The target is small ribosomal subunit protein uS17 from Pelobacter propionicus: MSERGHRRTQNGVVVSDKMDKTVVVKVDRLIKHPVYNKYIKRSAKYKVHDENNVCKIGDRVQIIECRPLSKDKRWNLKQISN

The starting antibody Fv, numbered sequentially along each chain, is: VH: QVQLQESGPGLVKPSETLSLTCTVSGGSITDRNFGWGWIRQPPGKGLEWIGSIFYNGRTKYNPSLKSRVTISVDTSKNQFSLKMNSMTAADTAVYYCARETVYGFEDDPEPRGDGFDYWGQGTLVTVSS VL: QSALTQPPSVSGAPGQRVAISCTGSSANIDDGNPVHWYQQLPRTAPKLLIYGENIRPSGVPDRFSGSQSGTSASLVITGLQPEDEADYFCQSTDFETYASVFGTGTKVTVL

Modelled complex:
């Protein structure tokens, strides 16, 4: 990991904190529709590692790409940006 | 303009396998902006998504049908197909193929379906003795 | 088993306004995960009527509109016409399974 270039980061909002050391973060993006040629908002949800269980629903957070920690979890909490 | 046409048998015996093909014209089945789905509708009832196949060969299936459904693509013929095993009378329905738009995020290779903009005319499949 | 709930039927006189609800959960209807609407005329294939919460494909009259709030969506038909008598379905994509989920369907009757 130390030999890699820049890791991607994303900003989102915590929408679930029910799992141990894992939160769900919703990330919004604008995409251009290939047929209608309009920018539309679409969202994705990511499972994010929260080692110390510090996130709460509604927190604005920055997340950083990592090697998969589990089947669906390849993001770490970088900071809470509220 | 993109057109989709279902083909296959209209009658299937109980316990046998349904095999349907959808031929796509006016567009390429390998276009990364689109996915290709199967939807069915029992007579007088609502729409049920069966599954979709995307430009990268990944498939998604309705969890209630997943154990007996396979969707595949033949890029040389610009076609995609549905196989459904162990057919019963409850599987009698009009079967539609449809194109859906796809969005994805650069950091997430999983394609997501986002509405079905072109549909075939449908083909009635009856499961009967 | 549909995850999106619609009323089984609605009716209105010509020229009136009707609305069709589509109710889901945060798993399938959310800001940034929109609902699409389909019109199905008798003995025909469904047709995309509203893409996302409010985009009309070419050829769809402006009396059709969509909106979405929370975990619910609505299709509104103003100036109801006899040719609007059809079945209407909502549809979205589940956040967890990526499965397409259709609504239970609504029959619109023009009185």
């Amino acid at each position: 990991m130390s030999e890699r270039g820049h890791r991607r980061t994303q900003n989102g909002v915590v929408v679930s904190d029910k799992m141990d050391k894992t939160v769900v973060v919703k990330v919004d993006r604008l995409i251009k529709h290939p047929v209608y040629n309009k920018y539309i908002k679409r969202s994705a949800k990511y499972k994010v590692h929260d080692e110390n269980n510090v996130c709460k629903i509604g927190d604005r957070v920055q997340i950083i790409e990592c090697r998969p920690l589990s089947k669906d979890k390849r993001w770490n909490l970088k900071q809470i940006s509220n | 303009q993109v057109q989709l046409q279902e083909s296959g048998p209209g009658l299937v015996k109980p316990s046998e396998t349904l095999s349907l093909t959808c031929t796509v014209s006016g567009g390429s089945i390998t276009d990364r902006n689109f996915g290709w789905g199967w939807i069915r509708q029992p007579p007088g009832k609502g729409l049920e998504w069966i599954g979709s196949i995307f430009y990268n060969g990944r498939t998604k299936y309705n969890p209630s049908l997943k154990s007996r459904v396979t969707i595949s693509v033949d890029t040389s013929k610009n076609q995609f197909s549905l196989k459904m095993n162990s057919m019963t009378a409850a599987d009698t329905a009009v079967y539609y193929c449809a194109r859906e738009t796809v969005y994805g995020f650069e950091d997430d290779p999983e394609p997501r379906g986002d509405g079905f903009d072109y549909w075939g005319q449908g083909t009635l499949v009856t499961v009967s003795s | 088993q549909s995850a999106l709930t619609q009323p089984p039927s609605v009716s209105g006189a010509p020229g009136q306004r009707v609305a069709i609800s589509c109710t889901g959960s945060s798993a399938n209807i959310d800001d940034g995960n929109p609902v699409h609407w389909y019109q199905q005329l008798p003995r025909t294939a469904p047709k995309l009527l509203i893409y996302g919460e409010n985009i009309r494909p070419s050829g769809v009259p402006d009396r059709f509109s969509g909106s979405q709030s929370g975990t619910s969506a609505s299709l509104v038909i103003t100036g109801l016409q006899p040719e609007d008598e059809a079945d209407y379905f909502c549809q979205s994509t589940d956040f967890e399974t990526y499965a397409s989920v259709f609504g239970t369907g609504t029959k619109v009757t023009v009185l």

All structures and changes in binding described here come from prediction, not measurement.

## Step 1

Heavy Asn56Ser + heavy Asp108Glu leaves predicted binding about the same, so the starting design remains the reference. The longer heavy Glu108 rests against target Tyr46, which the aspartate only grazes. Heavy position 56 has no lasting contact either way.

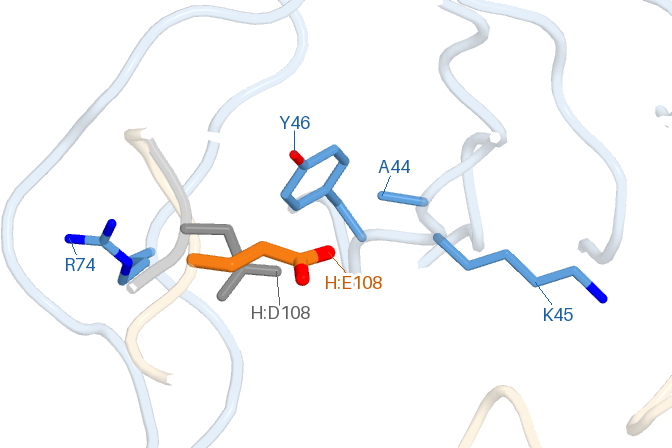
Heavy Asp108Glu near target Lys45 and Tyr46, with the old side chain gray, the new one orange and target residues blue. Only one of the repeated predictions is pictured each time, with dashes for its possible hydrogen bonds; some don't hold up in repeat predictions, and the text doesn't count them.

## Step 2

Heavy Asn33Asp + light Pro34Asp is predicted to improve binding and becomes the reference. Light Asp34 keeps proline's packing on target Arg42 and adds a salt bridge, while heavy position 33 stays against target Pro34. Extra negative charge plausibly suits this basic surface, though neither swap is tested alone.

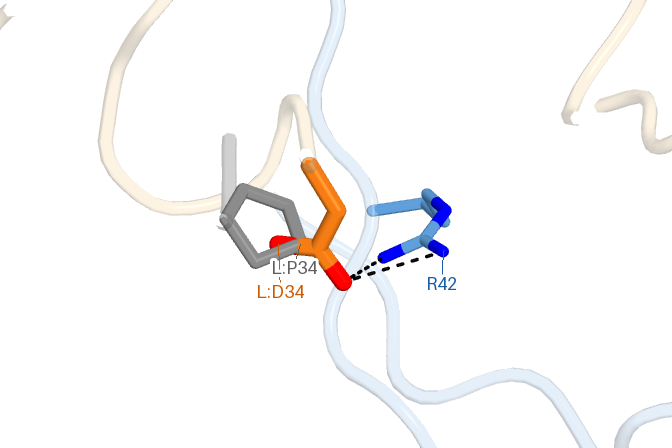
Light Pro34Asp beside target Arg42.

## Step 3

With heavy Thr101Leu + heavy Phe105Tyr + heavy Pro111Tyr, predicted binding is weaker, and the reference stands. Heavy Phe105 lies across target Val27, Arg29, Ser43 and Ala44; tyrosine only brushes Arg29, perhaps because its hydroxyl fits poorly. Heavy Leu101 loses target Pro34, and heavy Tyr111 finds no steady partner.

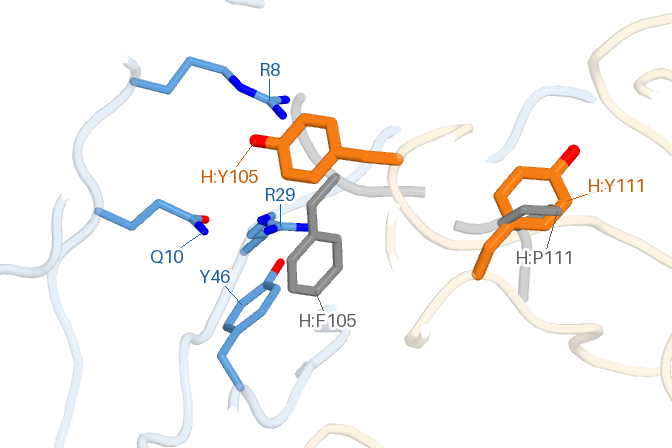
Heavy Phe105Tyr + heavy Pro111Tyr with target Arg8, Gln10, Arg29 and Tyr46.

## Step 4

Heavy Thr101Pro + light Gly32Phe + light Ile55Met is predicted to impair binding and is dropped. Light Phe32 reaches target Asp28, Lys41 and Arg42 but gives up glycine's backbone hydrogen bond to Ser43. The binder shifts, with heavy Pro101 leaving target His33 and light Met55 leaving target Tyr36.

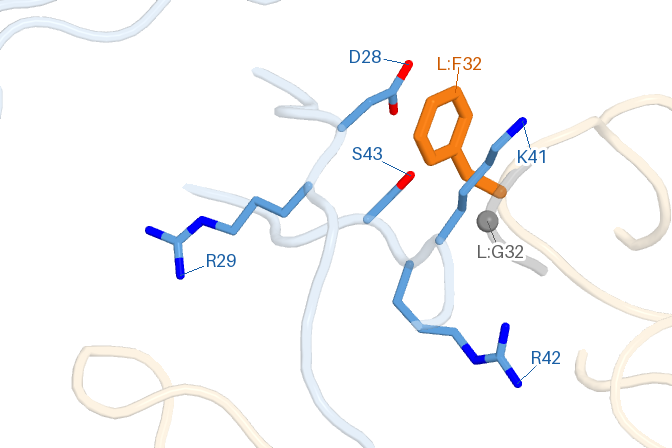
Light Gly32Phe among target Asp28, Lys41, Arg42 and Ser43.

## Step 5

Predicted binding is weaker for heavy Tyr103Gln + light Asp30Gln, so neither swap is kept. Without a ring, heavy position 103 still touches target Arg42 but loses hydrophobic Ile31. Neutral light Gln30 cannot replace aspartate's salt bridges to target Lys26 and Lys45.

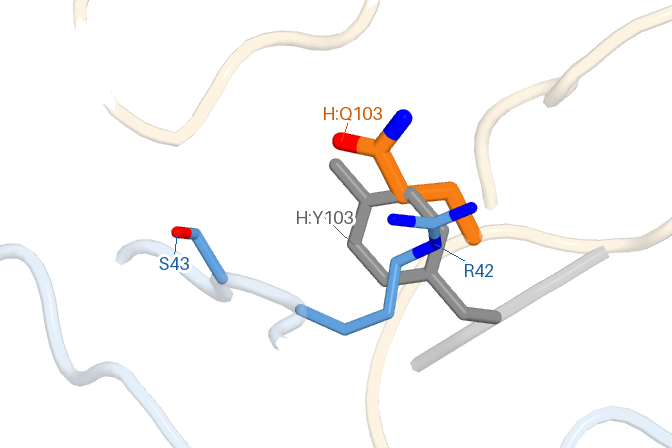
Heavy Tyr103Gln near target Arg42 and Ser43.

## Step 6

Light Asp34Gln + light Phe95Val is predicted to impair binding sharply and is discarded. Light Gln34 trades the salt bridge with target Arg42 for a hydrogen bond. The small light Val95 reaches only target Lys45, whereas phenylalanine also covers Ser43 and Ala44. Nearby, light Asp31 loses its backbone hydrogen bonds.

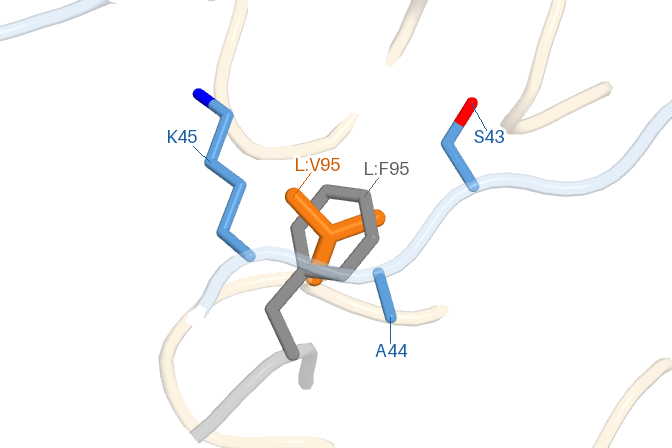
Light Phe95Val against target Ser43, Ala44 and Lys45.

## Step 7

Heavy Asp107Gln + light Asp31Glu + light Gly32Thr gives much weaker predicted binding, and the reference holds. Heavy Gln107 hydrogen-bonds to target Arg29 in place of a salt bridge. Light Glu31 still pairs with target Lys41 but sits near the like-charged Asp28. Light positions 31 and 32 both lose their backbone hydrogen bonds, suggesting a loop that no longer seats closely.

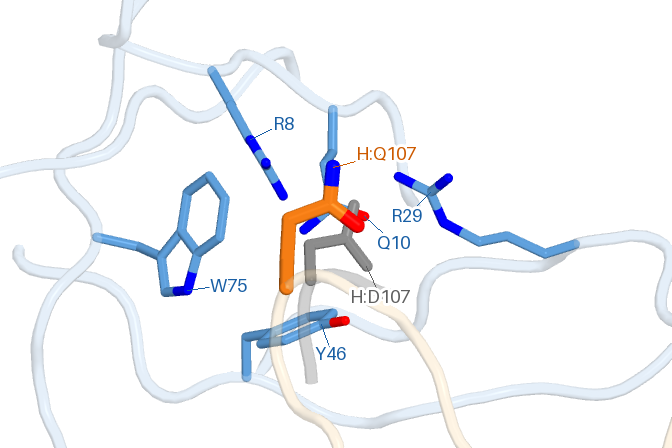
Heavy Asp107Gln with target Arg8, Arg29 and Trp75.

## Step 8

For heavy Phe34Ser + light Asp31Leu + light Gly32Asp, predicted binding is far weaker, and the variant is set aside. No reliable pose emerges, so its contacts are unknown. The swaps remove a ring that rests on target Val35 and alter both light residues that bond to target Ser43.

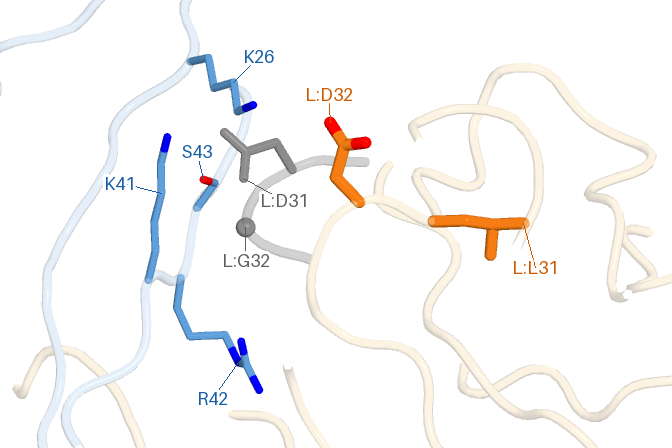
Light Asp31Leu + light Gly32Asp, overlaid on the reference pose near target Lys26, Lys41, Arg42 and Ser43.

## Step 9

Heavy Tyr103Arg + heavy Asp108Trp is predicted to impair binding and is not retained. Heavy Arg103 loses target Ile31 and brings positive charge next to Arg42, a likely repulsion. Heavy Trp108 packs against target Ala44 and Tyr46 but gives up the hydrogen bond to Tyr46.

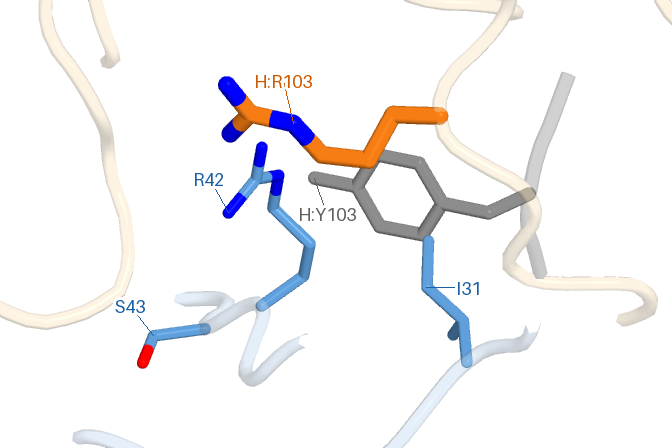
Heavy Tyr103Arg near target Ile31, Arg42 and Ser43.

## Step 10

With heavy Asp108Lys + light Asp31Phe, predicted binding is much weaker, leaving the reference unchanged. Light Phe31 touches target Val15 instead of bonding to Lys26, Lys41 and Ser43. Heavy Lys108 stays on target Tyr46 and bonds to the Lys45 backbone, but adds positive charge to an already basic region.

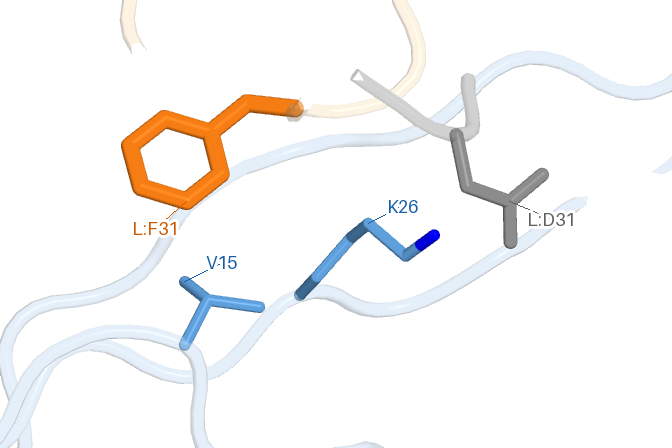
Light Asp31Phe with target Val15 and Lys26.

## Step 11

Light Gly32Asn + light Tyr51Ile is predicted to impair binding and is dropped. Light Asn32 gains a hydrogen bond to target Asp28, yet the backbone link to Ser43 disappears again. Light Ile51, in the framework, keeps target Tyr36 but loses tyrosine's packing on His33 and Ile40 and its hydrogen bond to Arg42.

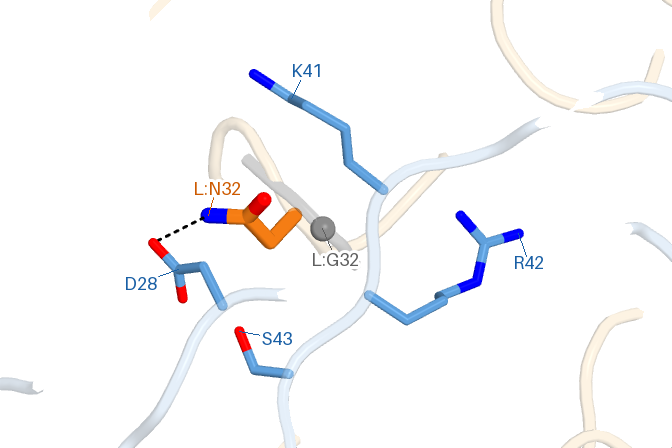
Light Gly32Asn among target Asp28, Lys41, Arg42 and Ser43.

## Step 12

Predicted binding is stronger with heavy Tyr103Phe + light Glu96Phe, which becomes the reference. Heavy Phe103 holds target Ile31 and Arg42 without needing a hydroxyl. Light Phe96 replaces a glutamate that has no steady contact and settles on target Val24, Lys45 and Lys47. Lysine's long hydrocarbon stem can support a ring, so this added packing may explain the gain.

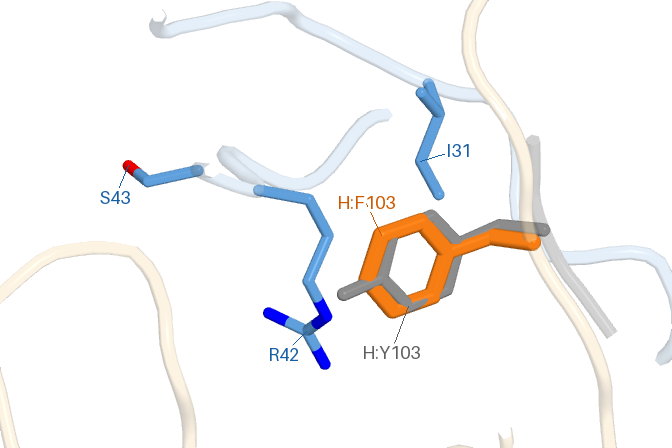
Heavy Tyr103Phe beside target Ile31, Arg42 and Ser43.

## Step 13

Light Asp34Pro + light Thr97Ser makes little difference to predicted binding, and the reference stays. Light position 34 loses its salt bridge to target Arg42, but light Glu53 forms one, possibly compensating. Light position 97 has no lasting contact before or after.

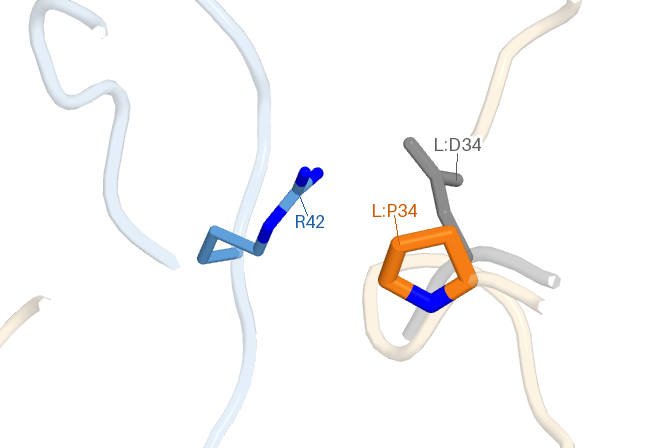
Light Asp34Pro beside target Arg42.

## Step 14

Heavy Phe105Gly + light Tyr51Ile + light Phe95Tyr is predicted to impair binding and is discarded. Glycine vacates the patch around target Val27 and Arg29, and light Ile51 again retains only target Tyr36. Light Tyr95 preserves phenylalanine's contacts, making it the least likely cause.

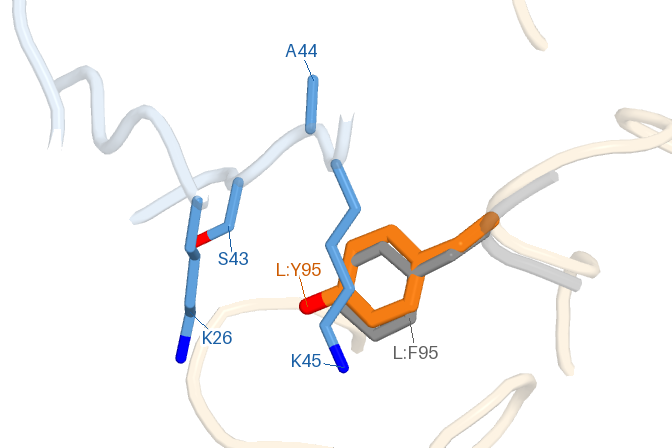
Light Phe95Tyr against target Ser43, Ala44 and Lys45.

## Step 15

Predicted binding is far weaker after heavy Thr101Ala + light Asp30Glu, so both are left behind. Heavy Ala101 scarcely reaches target His33. Light Glu30 keeps its charge and touches target Lys26, yet loses the salt bridges to Lys26 and Lys45, suggesting that length matters as well as charge.

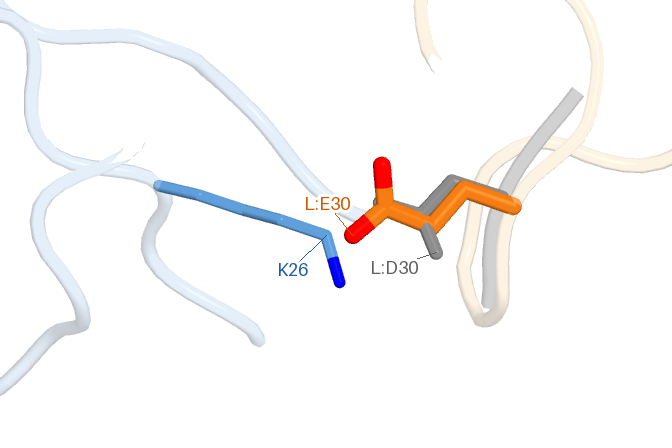
Light Asp30Glu beside target Lys26.

## Step 16

Heavy Arg99Lys + heavy Asp114Tyr is predicted to impair binding severely and is not kept. Heavy Tyr114 packs against target His33, Ile40 and Arg42, but the salt bridge to Arg42 is gone and the binder shifts. Heavy position 99 loses its faint contact with target Val35, and heavy Phe34 also leaves that residue.

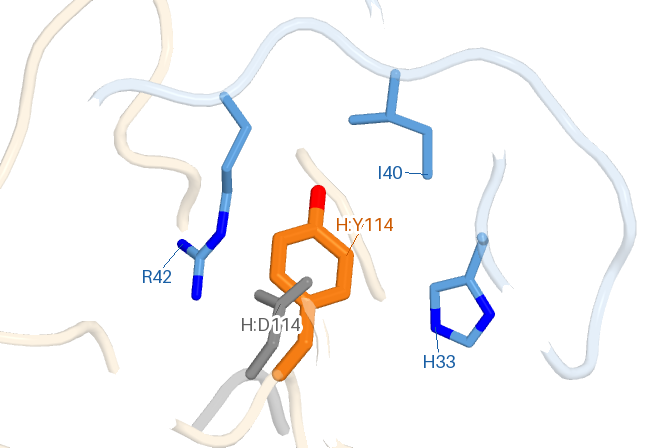
Heavy Asp114Tyr among target His33, Ile40 and Arg42.

## Step 17

Heavy Phe105Tyr + light Gly32Tyr yields much weaker predicted binding, and the reference holds. With no trustworthy pose, there are no new contacts to read. Earlier variants suggest that both the ring packing near target Val27 and the backbone bond to target Ser43 may be disturbed.

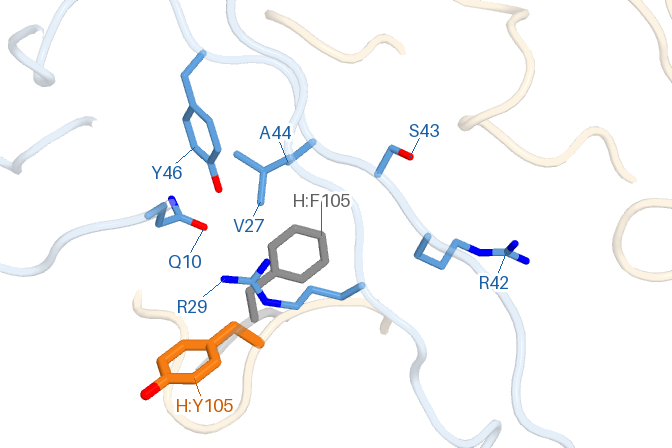
Heavy Phe105Tyr, overlaid on the reference pose near target Val27, Arg29, Ser43 and Ala44.

## Step 18

Heavy Asp31Asn + heavy Glu100Ile + light Asp34Asn is predicted to improve binding and becomes the reference. Neither heavy position contacts the target steadily, and light Asn34 gives up the salt bridge, only skimming target Ile40 and Arg42. Heavy Phe103 spreads onto target His33, Pro34 and Ile40, but it does so in step 15 too, so the contacts do not clearly explain the gain.

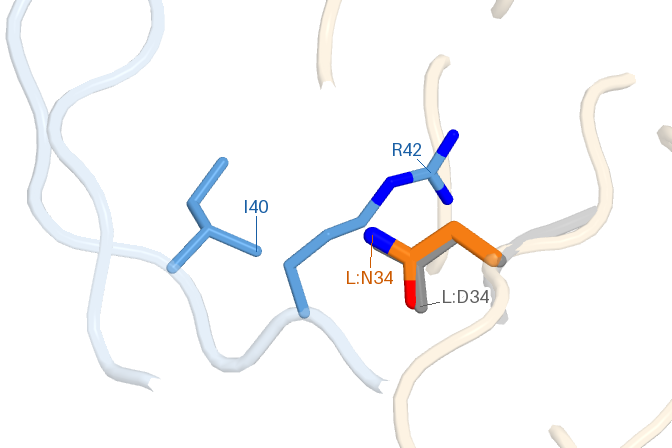
Light Asp34Asn near target Ile40 and Arg42.

## What the target wants

The best design comes from step 18, and its predicted binding is far stronger than at the start. It carries heavy Asp31Asn + heavy Asn33Asp + heavy Glu100Ile + heavy Tyr103Phe + light Pro34Asn + light Glu96Phe.

Its sequence is: VH: QVQLQESGPGLVKPSETLSLTCTVSGGSITNRDFGWGWIRQPPGKGLEWIGSIFYNGRTKYNPSLKSRVTISVDTSKNQFSLKMNSMTAADTAVYYCARITVFGFEDDPEPRGDGFDYWGQGTLVTVSS VL: QSALTQPPSVSGAPGQRVAISCTGSSANIDDGNNVHWYQQLPRTAPKLLIYGENIRPSGVPDRFSGSQSGTSASLVITGLQPEDEADYFCQSTDFFTYASVFGTGTKVTVL

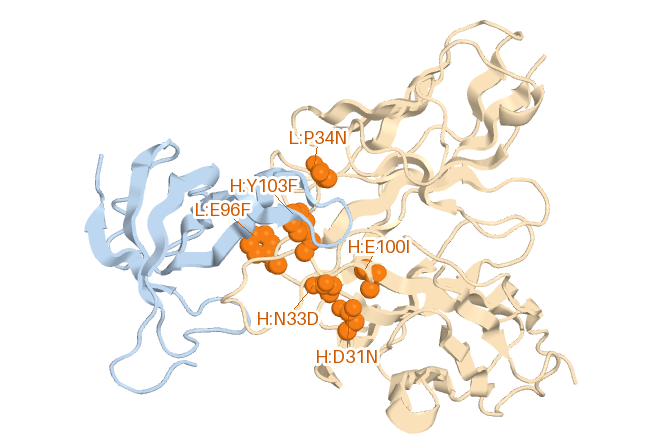
The final complex, with the target pale blue, the binder pale orange and side chains that differ from the start as orange spheres.

Because swaps always come in groups, lessons about single positions are inferences. The predictions favor aromatic rings along the target's exposed strands: heavy Phe103 on Ile31 and Arg42, heavy Phe105 on Val27 and Arg29, light Phe95 on Ser43 to Lys45, and light Phe96 on Val24 and Lys47. Light Tyr51 and heavy Thr101 suit target His33.

They also favor well-placed aspartates: light Asp30 for target Lys26 and Lys45, light Asp31 for Lys41, heavy Asp107 for Arg29 and heavy Asp114 for Arg42. An acid at light position 34 appears optional. Light position 32 is best left as glycine, bonded to the target Ser43 backbone.

The predictions argue against any side chain at light 32, replacing the light 30 or 31 aspartate even with glutamate, a hydroxyl on heavy Phe105, removing the interface rings, and placing positive charge at heavy 103 beside target Arg42.